# Reading a nanobody interface with an orchid phytocyanin

The target is a phytocyanin domain-containing protein from Dendrobium.

Target sequence: MAQQRLWVALLVILLLKSKPTESNHYVVGDNEGWTYGVSSWPKGKVFYHNNVLVCMYEAVFNYQAGFHNVVRVNRHEYETCQPNPNSKTYDSGHDELRLKRGMNYFICSVPGHCHDGGMNISINAL

Starting nanobody, numbered sequentially along its chain: QVQLVESGGGLVQAEGSLRLSCLVSGDDFNLAALGWYRQAPGKQREFVARIIWNDSTTYADSVRGRFTISKDNSKKTLYLQMGSLQPEDTAVYYCRLLGRGDYWGQGTQVTVSS

Predicted complex (target, then binder):
């Protein structure tokens, strides 16, 4: 009984002293969030890629659920605003997406939002 | 369902002014991207101006400084104040609501005589 509680307390202390990889979030569009005209938001910013052994870097997309979505795309899909039909679509209103090393492309695929609404971003993560 | 009705087009002399209105019925007006486009004879439809929910505006280079987009959320009305009009501004002008759907008005003719 006392020894079991000691082991549980030590395990809890070890878990609390275990520092997870530091989490850094890039809030896309800052206070305005994921909205029309966000394409210029990355300009002048420095981004790092997600490395779970060192530091976690994610892009955060805040928007009204049902009004926008988020699709990670490749360069061609980004340039044409035409996502692959099989791509995962995030539509929760708060999406956290890991940044890969190099170019990361994200669009809103709601018709017209990417091409005419300026809801596309490219992020070079170091 | 969203419907858009433009008004205010007509014939005007060069260097004149016009104000276009677009009355919107239905949802999404406050949150949508609202815009004006135009199509001259024999040309592709082109972007003129956009306004979004926080009143941020974007203009085509050809109209910057001459045209002003604005909106009235309480009246669900989009406006385009066009000044210093030139013959090359002659076109059918369309309003657009880009919300959860993409909606266009029927267009209004603007003709600028030299």
């Amino acid at each position: 009984m006392a020894q079991q509680r000691l082991w549980v307390a030590l395990l809890v202390i070890l878990l609390l002293k275990s520092k997870p990889t530091e989490s850094n979030h890039y809030v896309v569009g800052d206070n305005e969030g994921w909205t029309y005209g966000v394409s210029s938001w990355p300009k002048g910013k420095v981004f790092y890629h997600n490395n779970v052994l060192v530091c976690m870097y994610e892009a955060v997309f805040n928007y009204q659920a049902g009004f926008h979505n988020v699709v990670r795309v490749n360069r061609h899909e980004y340039e044409t605003c035409q996502p692959n039909p099989n791509s995962k679509t995030y539509d929760s209103g708060h999406d956290e997406l890991r940044l890969k090393r190099g170019m990361n492309y994200f669009i809103c695929s709601v018709p017209g939002h990417c091409h005419d609404g300026g809801m596309n971003i490219s992020i070079n993560a170091l | 369902q969203v419907q858009l009705v433009e008004s205010g087009g007509g014939l005007v002399q060069a260097e004149g002014s016009l104000r276009l209105s677009c009355l919107v019925s239905g949802d999404d007006f406050n949150l949508a991207a609202l815009g004006w486009y135009r199509q001259a004879p024999g040309k592709q439809r082109e972007f003129v101006a956009r306004i979004i929910w926080n009143d941020s505006t974007t203009y085509a280079d050809s109209v910057r400084g001459r045209f002003t987009i604005s909106k009235d959320n309480s009246k669900k009305t989009l406006y385009l104040q066009m000044g210093s009009l030139q013959p090359e501004d002659t076109a059918v002008y369309y309003c657009r609501l880009l919300g959860r759907g993409d909606y266009w008005g029927q267009g209004t003719q603007v003709t600028v005589s030299s």

All structures and outcomes here come from computed predictions of the interface, not from measured affinities.

## CDR3 and neighbouring loops

The binder's Leu98 packs against the target's Tyr36, Gly112, His113 and Asp116, and Arg100 against Gly66 and Phe67. The backbones of Leu98 and Gly99 hydrogen-bond to Tyr36 and His113, respectively. What's the predicted binding verdict on L98V+G99A+R100T?

Unfavorable: much weaker binding. No reliable pose emerges. Three adjacent swaps may reshape the whole loop, so the starting design remains the current lead.

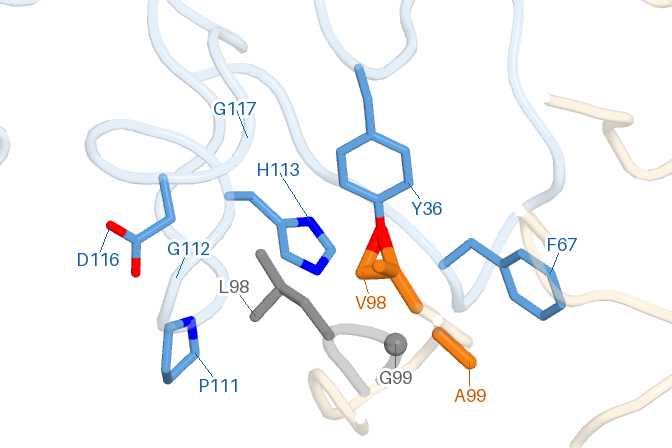
L98V and G99A near the target's Tyr36 and His113, with old side chains gray, new ones orange and target residues blue. Here and below, any dashes link polar atoms that lie close in one sampled model; only those that persist from model to model count as bonds in the text.

The binder's Asp28 rests on the target's Phe67, Ala32 grazes Tyr36 and Phe67, and Arg96 forms a salt bridge with Asp116. How does D28W+A32G+R96T rate for predicted binding?

Very harmful, most likely. The model cannot place this variant with confidence. Threonine cannot supply arginine's charge, though the other swaps may share the blame.

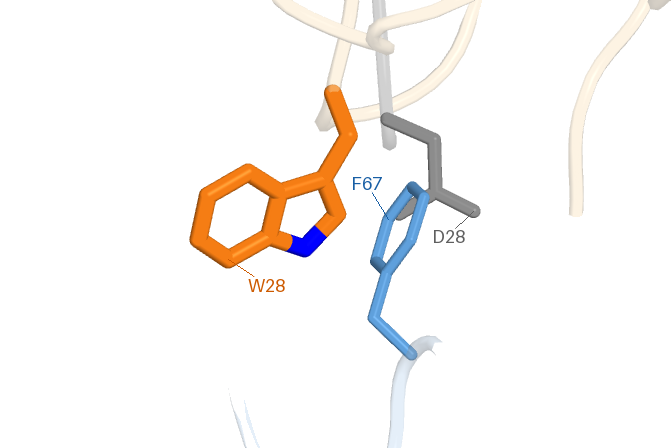
D28W beside the target's Phe67, laid onto the earlier pose.

The binder's Ala33 lies against the target's Tyr36, while Arg96 meets Asp116 and Arg100 meets Gly66 and Phe67. Is A33E+R96K+R100K modelled as a weaker or stronger partner?

Much weaker, it appears, with no dependable pose. Lysine keeps the charge but lacks arginine's flat, multiply bonding tip, and glutamate may be costly to bury.

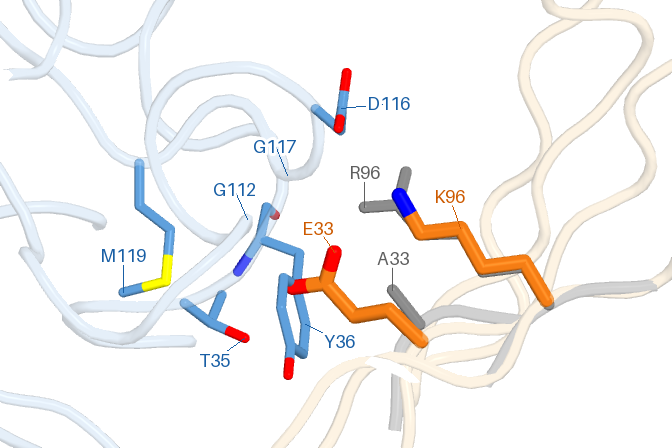
A33E and R96K near the target's Tyr36 and Asp116, laid onto the earlier pose.

## Around the target's Tyr36

The binder's Leu31 packs against the target's Gln64 and Phe67, and both Ala33 and Ile52 against Tyr36. Would L31P+A33T+I52V tighten or loosen the predicted grip?

Loosen it. In a changed pose, Pro31 keeps only Phe67, Thr33 hydrogen-bonds to the Tyr36 backbone, and Val52 meets the target's Glu32. The new bond seemingly cannot repay the lost packing.

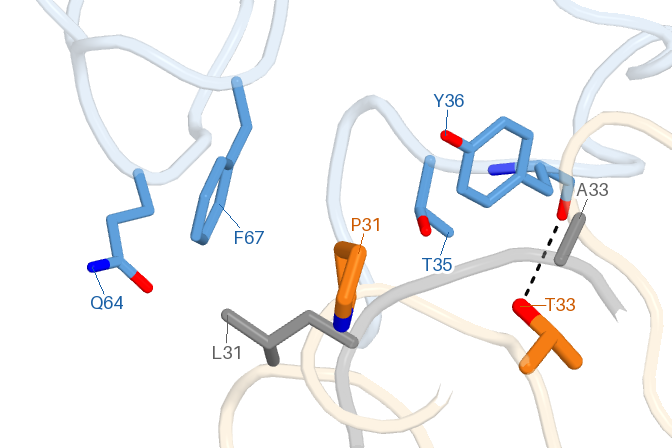
L31P and A33T with the target's Tyr36, Gln64 and Phe67.

The binder's Trp53 lies against the target's Glu32 and hydrogen-bonds to Thr35. Ile52 covers Tyr36, and Arg100 touches Gly66 and Phe67. Is the target expected to be bound less tightly after I52L+W53L+R100I?

Yes, far less tightly, and no convincing complex forms. Leucine lacks tryptophan's broad ring and hydrogen-bond donor, one plausible cause among several.

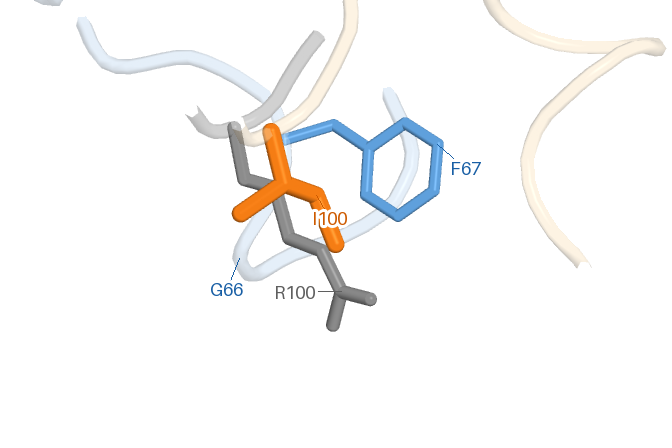
R100I beside the target's Gly66 and Phe67.

The binder's Arg50 hydrogen-bonds to the backbone of the target's Asp116, while Asp28 touches Phe67 and Ile52 touches Tyr36. What's the computed verdict on D28E+R50E+I52E?

Unfavorable: far weaker binding, without a trustworthy pose. Added negative charge probably suits neither an aromatic patch nor a surface already carrying Glu32 and Asp116.

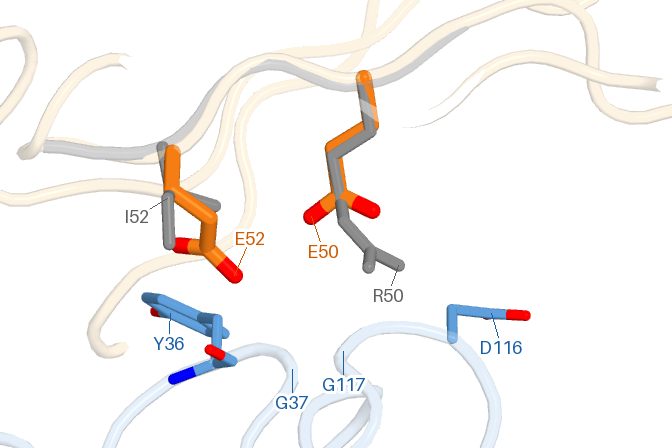
R50E and I52E near the target's Tyr36 and Asp116, laid onto the earlier pose.

The binder's Asp28 contacts the target's Phe67, Arg50 bonds to Asp116, and Gly99 bonds to His113. How does D28T+R50Y+G99D rate in the prediction?

Very harmful, most likely, leaving the docking uncertain. Aspartate may crowd a spot where glycine brings the backbone close, but no swap is isolated.

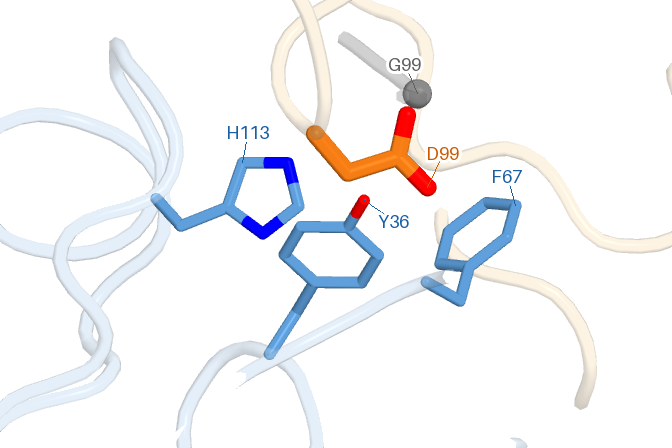
G99D near the target's Tyr36, Phe67 and His113, laid onto the earlier pose.

The binder's Ala32 brushes the target's Tyr36 and Phe67, Ile52 leans on Tyr36, and Asp102 has no lasting contact. Is A32Y+I52E+D102E a weaker or stronger partner in the model?

Far weaker, it appears, and no pose is convincing. Both variants with a charge at 52 fare badly, suggesting a nonpolar site, though the bulky Tyr32 could also interfere.

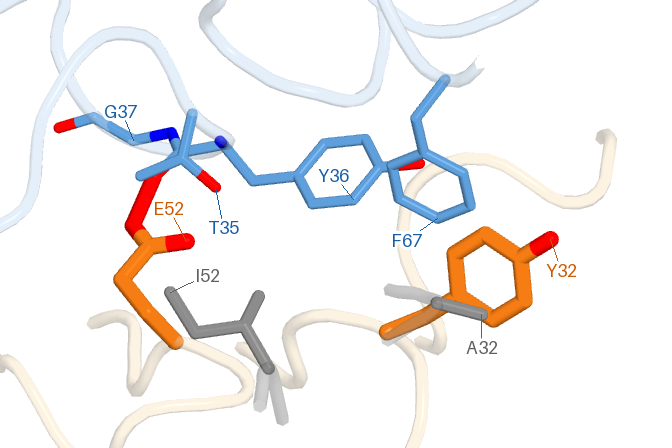
I52E and A32Y with the target's Tyr36, Gly37 and Phe67.

## CDR3 against the target's His113

The binder's Gly99 reaches the target's His113 through a backbone hydrogen bond. Would G99M alone tighten or loosen the modelled grip?

Loosen it greatly, leaving no reliable pose. Alanine and aspartate here also accompany large losses, so the loop probably needs glycine's small size or unusual backbone angles.

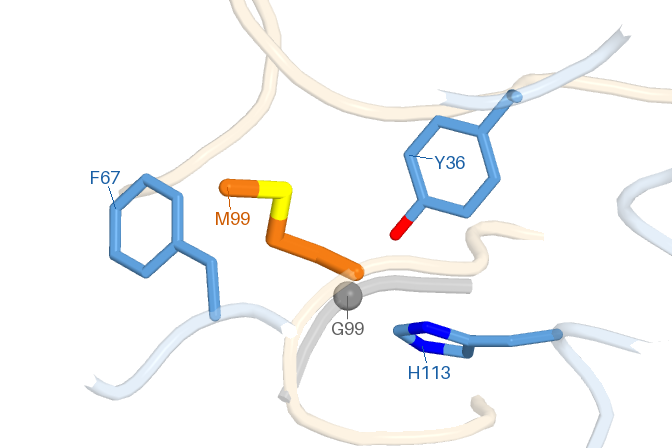
G99M near the target's Tyr36, Phe67 and His113.

The binder's Leu98 nestles among the target's Tyr36, Gly112, His113 and Asp116. Is the target predicted to be bound less tightly after L98T?

Yes, much less tightly, with no settled placement. Threonine is shorter, polar and branched near the backbone, so it probably fills this pocket poorly.

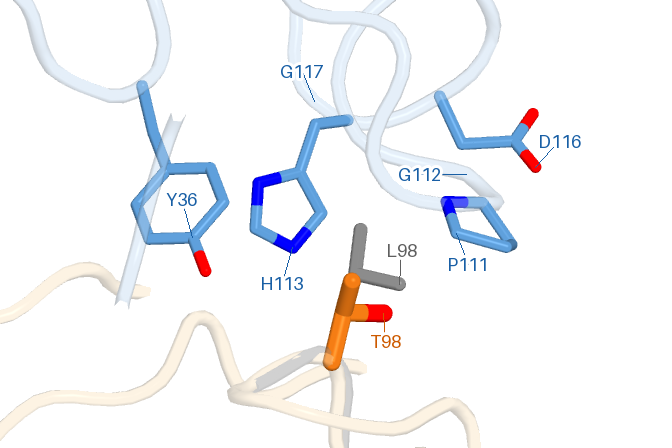
L98T among the target's Tyr36, Gly112, His113 and Asp116, laid onto the earlier pose.

## CDR2 and the target's Phe67 patch

The binder's Phe29 and Ser56 have no steady target contacts, while Arg50 bonds to the backbone of the target's Asp116. What's the predicted verdict on F29Y+R50Y+S56R?

Favorable: stronger binding, making this the current lead. Tyr29 makes no lasting contact and Tyr50 only grazes the target's Gly37. Arg56, however, packs and forms a salt bridge with the target's Glu32, and hydrogen-bonds to the Tyr36 backbone. It is the likeliest contributor, although this round does not isolate it.

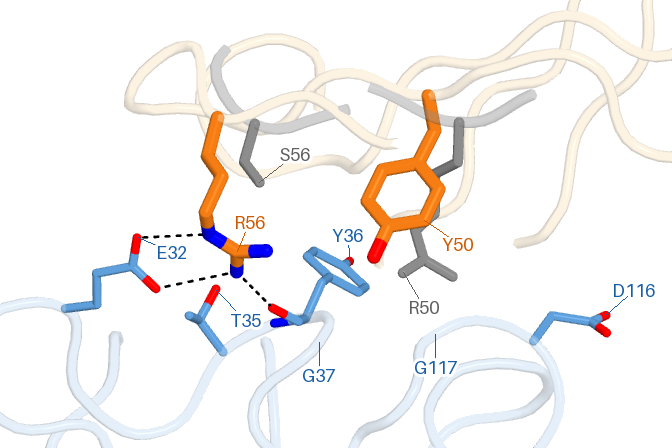
S56R and R50Y with the target's Glu32, Tyr36, Gly37 and Asp116.

In the current lead, the binder's Arg100 rests against the target's Phe67. How does R100V rate for computed binding?

Harmful, most likely, so Arg100 stays. Valine still touches Phe67, but the binder's Asp28 loses that ring and Trp53 loses its packing against the target's Glu32. The longer arginine may help seat the whole binder.

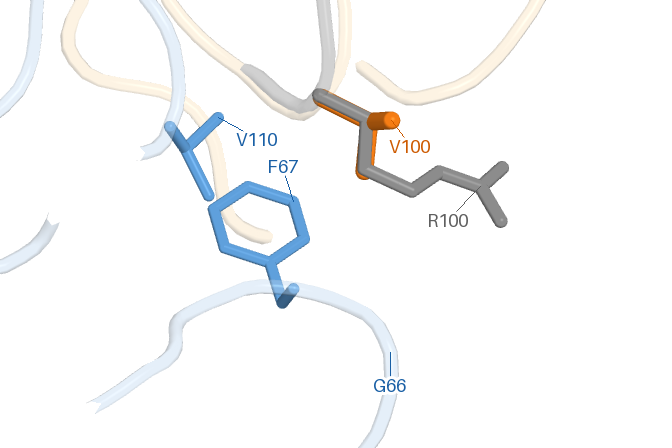
R100V near the target's Gly66, Phe67 and Val110.

The binder's Tyr50 just skims the target's Gly37. Is the Y50F variant modelled as a weaker or stronger partner?

Stronger, it appears, and it becomes the current lead. Phe50 only brushes the target's Asp116, so the contacts do not explain the gain from removing the hydroxyl.

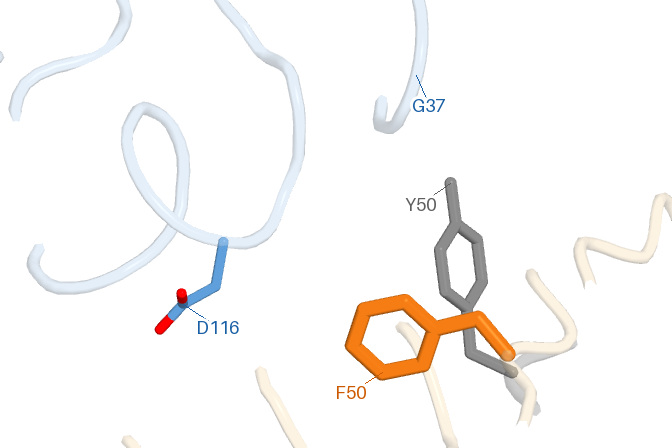
Y50F near the target's Gly37 and Asp116.

The binder's Ala32 grazes the target's Tyr36 and Phe67. Trp53 engages Glu32 and Thr35, and Arg56 bonds to Glu32 and the Tyr36 backbone. Would A32V+W53Y+R56S tighten or loosen the predicted grip?

Loosen it sharply, with no credible pose. Serine gives up the salt bridge, but the starting design docks with Ser56, so Val32 or Tyr53 probably contributes.

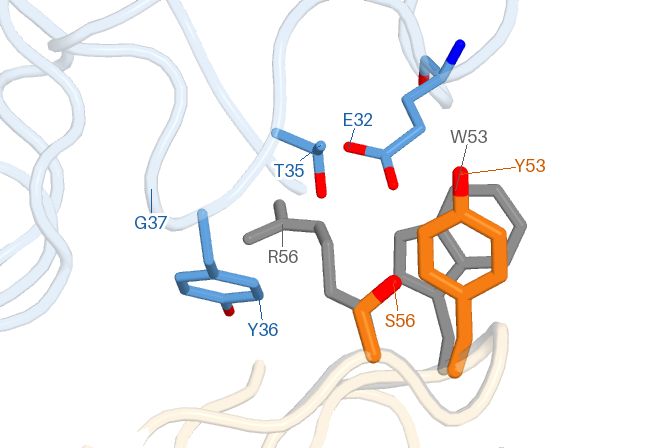
W53Y and R56S near the target's Glu32, Thr35 and Tyr36, laid onto the earlier pose.

The binder's Leu31 sits against the target's Gln64 and Phe67. Is the target expected to be bound less tightly after L31F?

Yes, less tightly. Phe31 keeps both contacts, but the binder's Asp28 comes away from Phe67. With proline also appearing in a poorer variant, leucine's shape may suit this patch best.

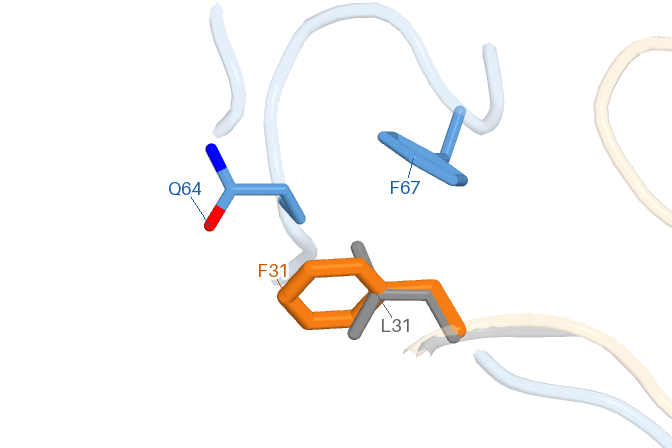
L31F beside the target's Gln64 and Phe67.

## Across the binding face

The binder's Leu98 now packs against the target's Tyr36, Gly112 and His113, with its backbone bonded to Tyr36. What's the modelled verdict on L98S?

Unfavorable: much weaker binding, and no dependable pose. Serine, like threonine and valine, is smaller than leucine, pointing to a need for nonpolar bulk.

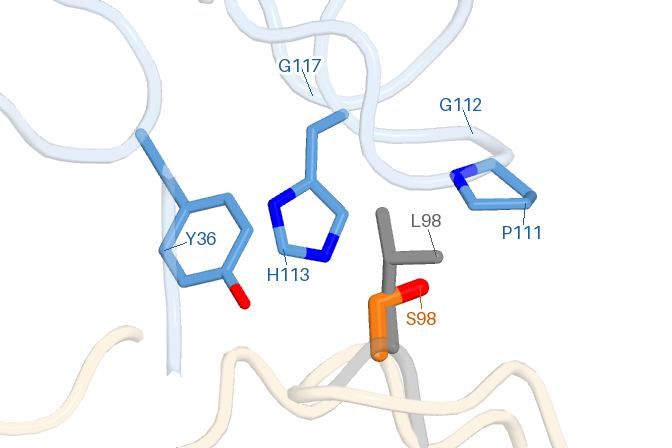
L98S among the target's Tyr36, Gly112 and His113, laid onto the earlier pose.

The binder's Asn54 hydrogen-bonds to the target's Glu32. How does N54K rate for predicted binding?

Harmful, most likely. Despite its opposite charge, Lys54 hardly reaches Glu32, and the hydrogen bond disappears. A short, well-placed amide seems worth more than a long, flexible cation.

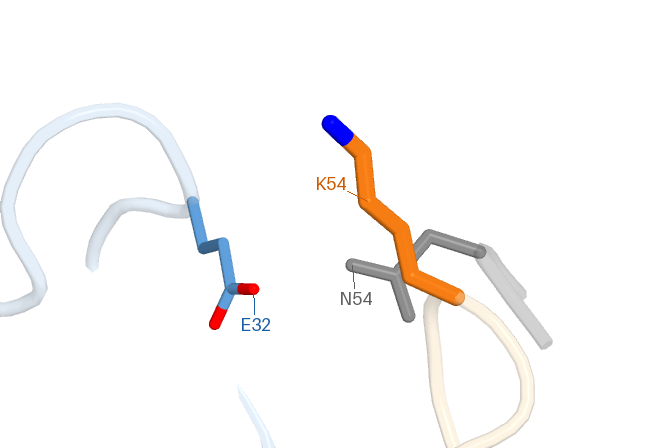
N54K beside the target's Glu32.

The binder's Asn30 has no steady contact, Ala33 packs against the target's Tyr36, and Phe50 brushes Asp116. Is N30D+A33L+F50Y computed to be a weaker or stronger partner?

Stronger, it appears, and all three swaps enter the current lead. Asp30 has no lasting contact, Leu33 packs against Tyr36, and Tyr50 lightly touches the target's Tyr36, Gly37, Asp116 and Gly117. Since phenylalanine beat tyrosine in an earlier round, leucine's larger nonpolar surface is a plausible but unproven explanation.

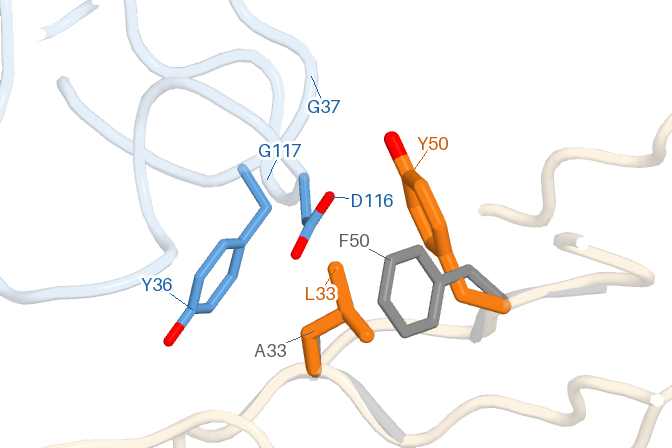
A33L and F50Y with the target's Tyr36, Gly37, Asp116 and Gly117.

The binder's Ala32 skims the target's Tyr36 and Phe67. Arg56 pairs with Glu32 and bonds to the Tyr36 backbone, and Arg96 pairs with Asp116. Would A32L+R56Y+R96H tighten or loosen the predicted grip?

Loosen it greatly, and the pose becomes unreliable. Both salt-bridging arginines go at once, a likely cause, though Leu32 may also be too large.

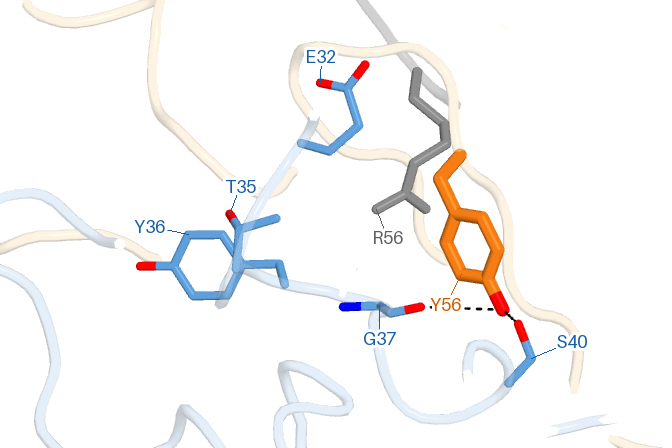
R56Y near the target's Glu32, Thr35, Tyr36 and Gly37.

## What the target asks of a binder

The best design carries F29Y+N30D+A33L+R50Y+S56R. It is predicted to bind far better than the starting nanobody, through a confidently modelled interface.

Final sequence: QVQLVESGGGLVQAEGSLRLSCLVSGDDYDLALLGWYRQAPGKQREFVAYIIWNDRTTYADSVRGRFTISKDNSKKTLYLQMGSLQPEDTAVYYCRLLGRGDYWGQGTQVTVSS

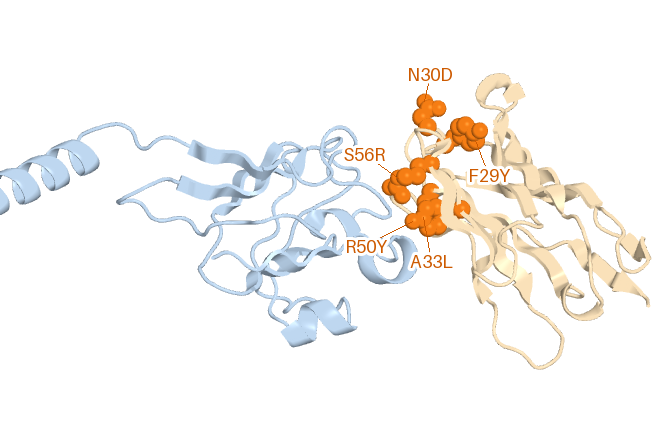
The final complex, with the target pale blue, the binder pale orange and side chains that differ from the start as orange spheres.

The predictions favor nonpolar side chains around the target's Tyr36, supplied by the binder's Leu33, Ile52 and Leu98. Single swaps give the clearest support to Leu98 and to Gly99, whose backbone bonds to the target's His113. At the target's Phe67, they favor the binder's Leu31 and Arg100, with Asp28 alongside.

The binder's Arg56 and Arg96 pair with the target's Glu32 and Asp116, while Asn54 and Trp53 hydrogen-bond to Glu32 and Thr35. Support for these two arginines and the tryptophan comes from combined swaps only. Binder position 50 accepts either tyrosine or phenylalanine.

In the binder, the predictions argue against smaller or polar residues at 98, any side chain at 99, valine at 100, phenylalanine at 31 and lysine at 54. More tentatively, they discourage replacing Ala32 or putting glutamate at 33, 50 or 52.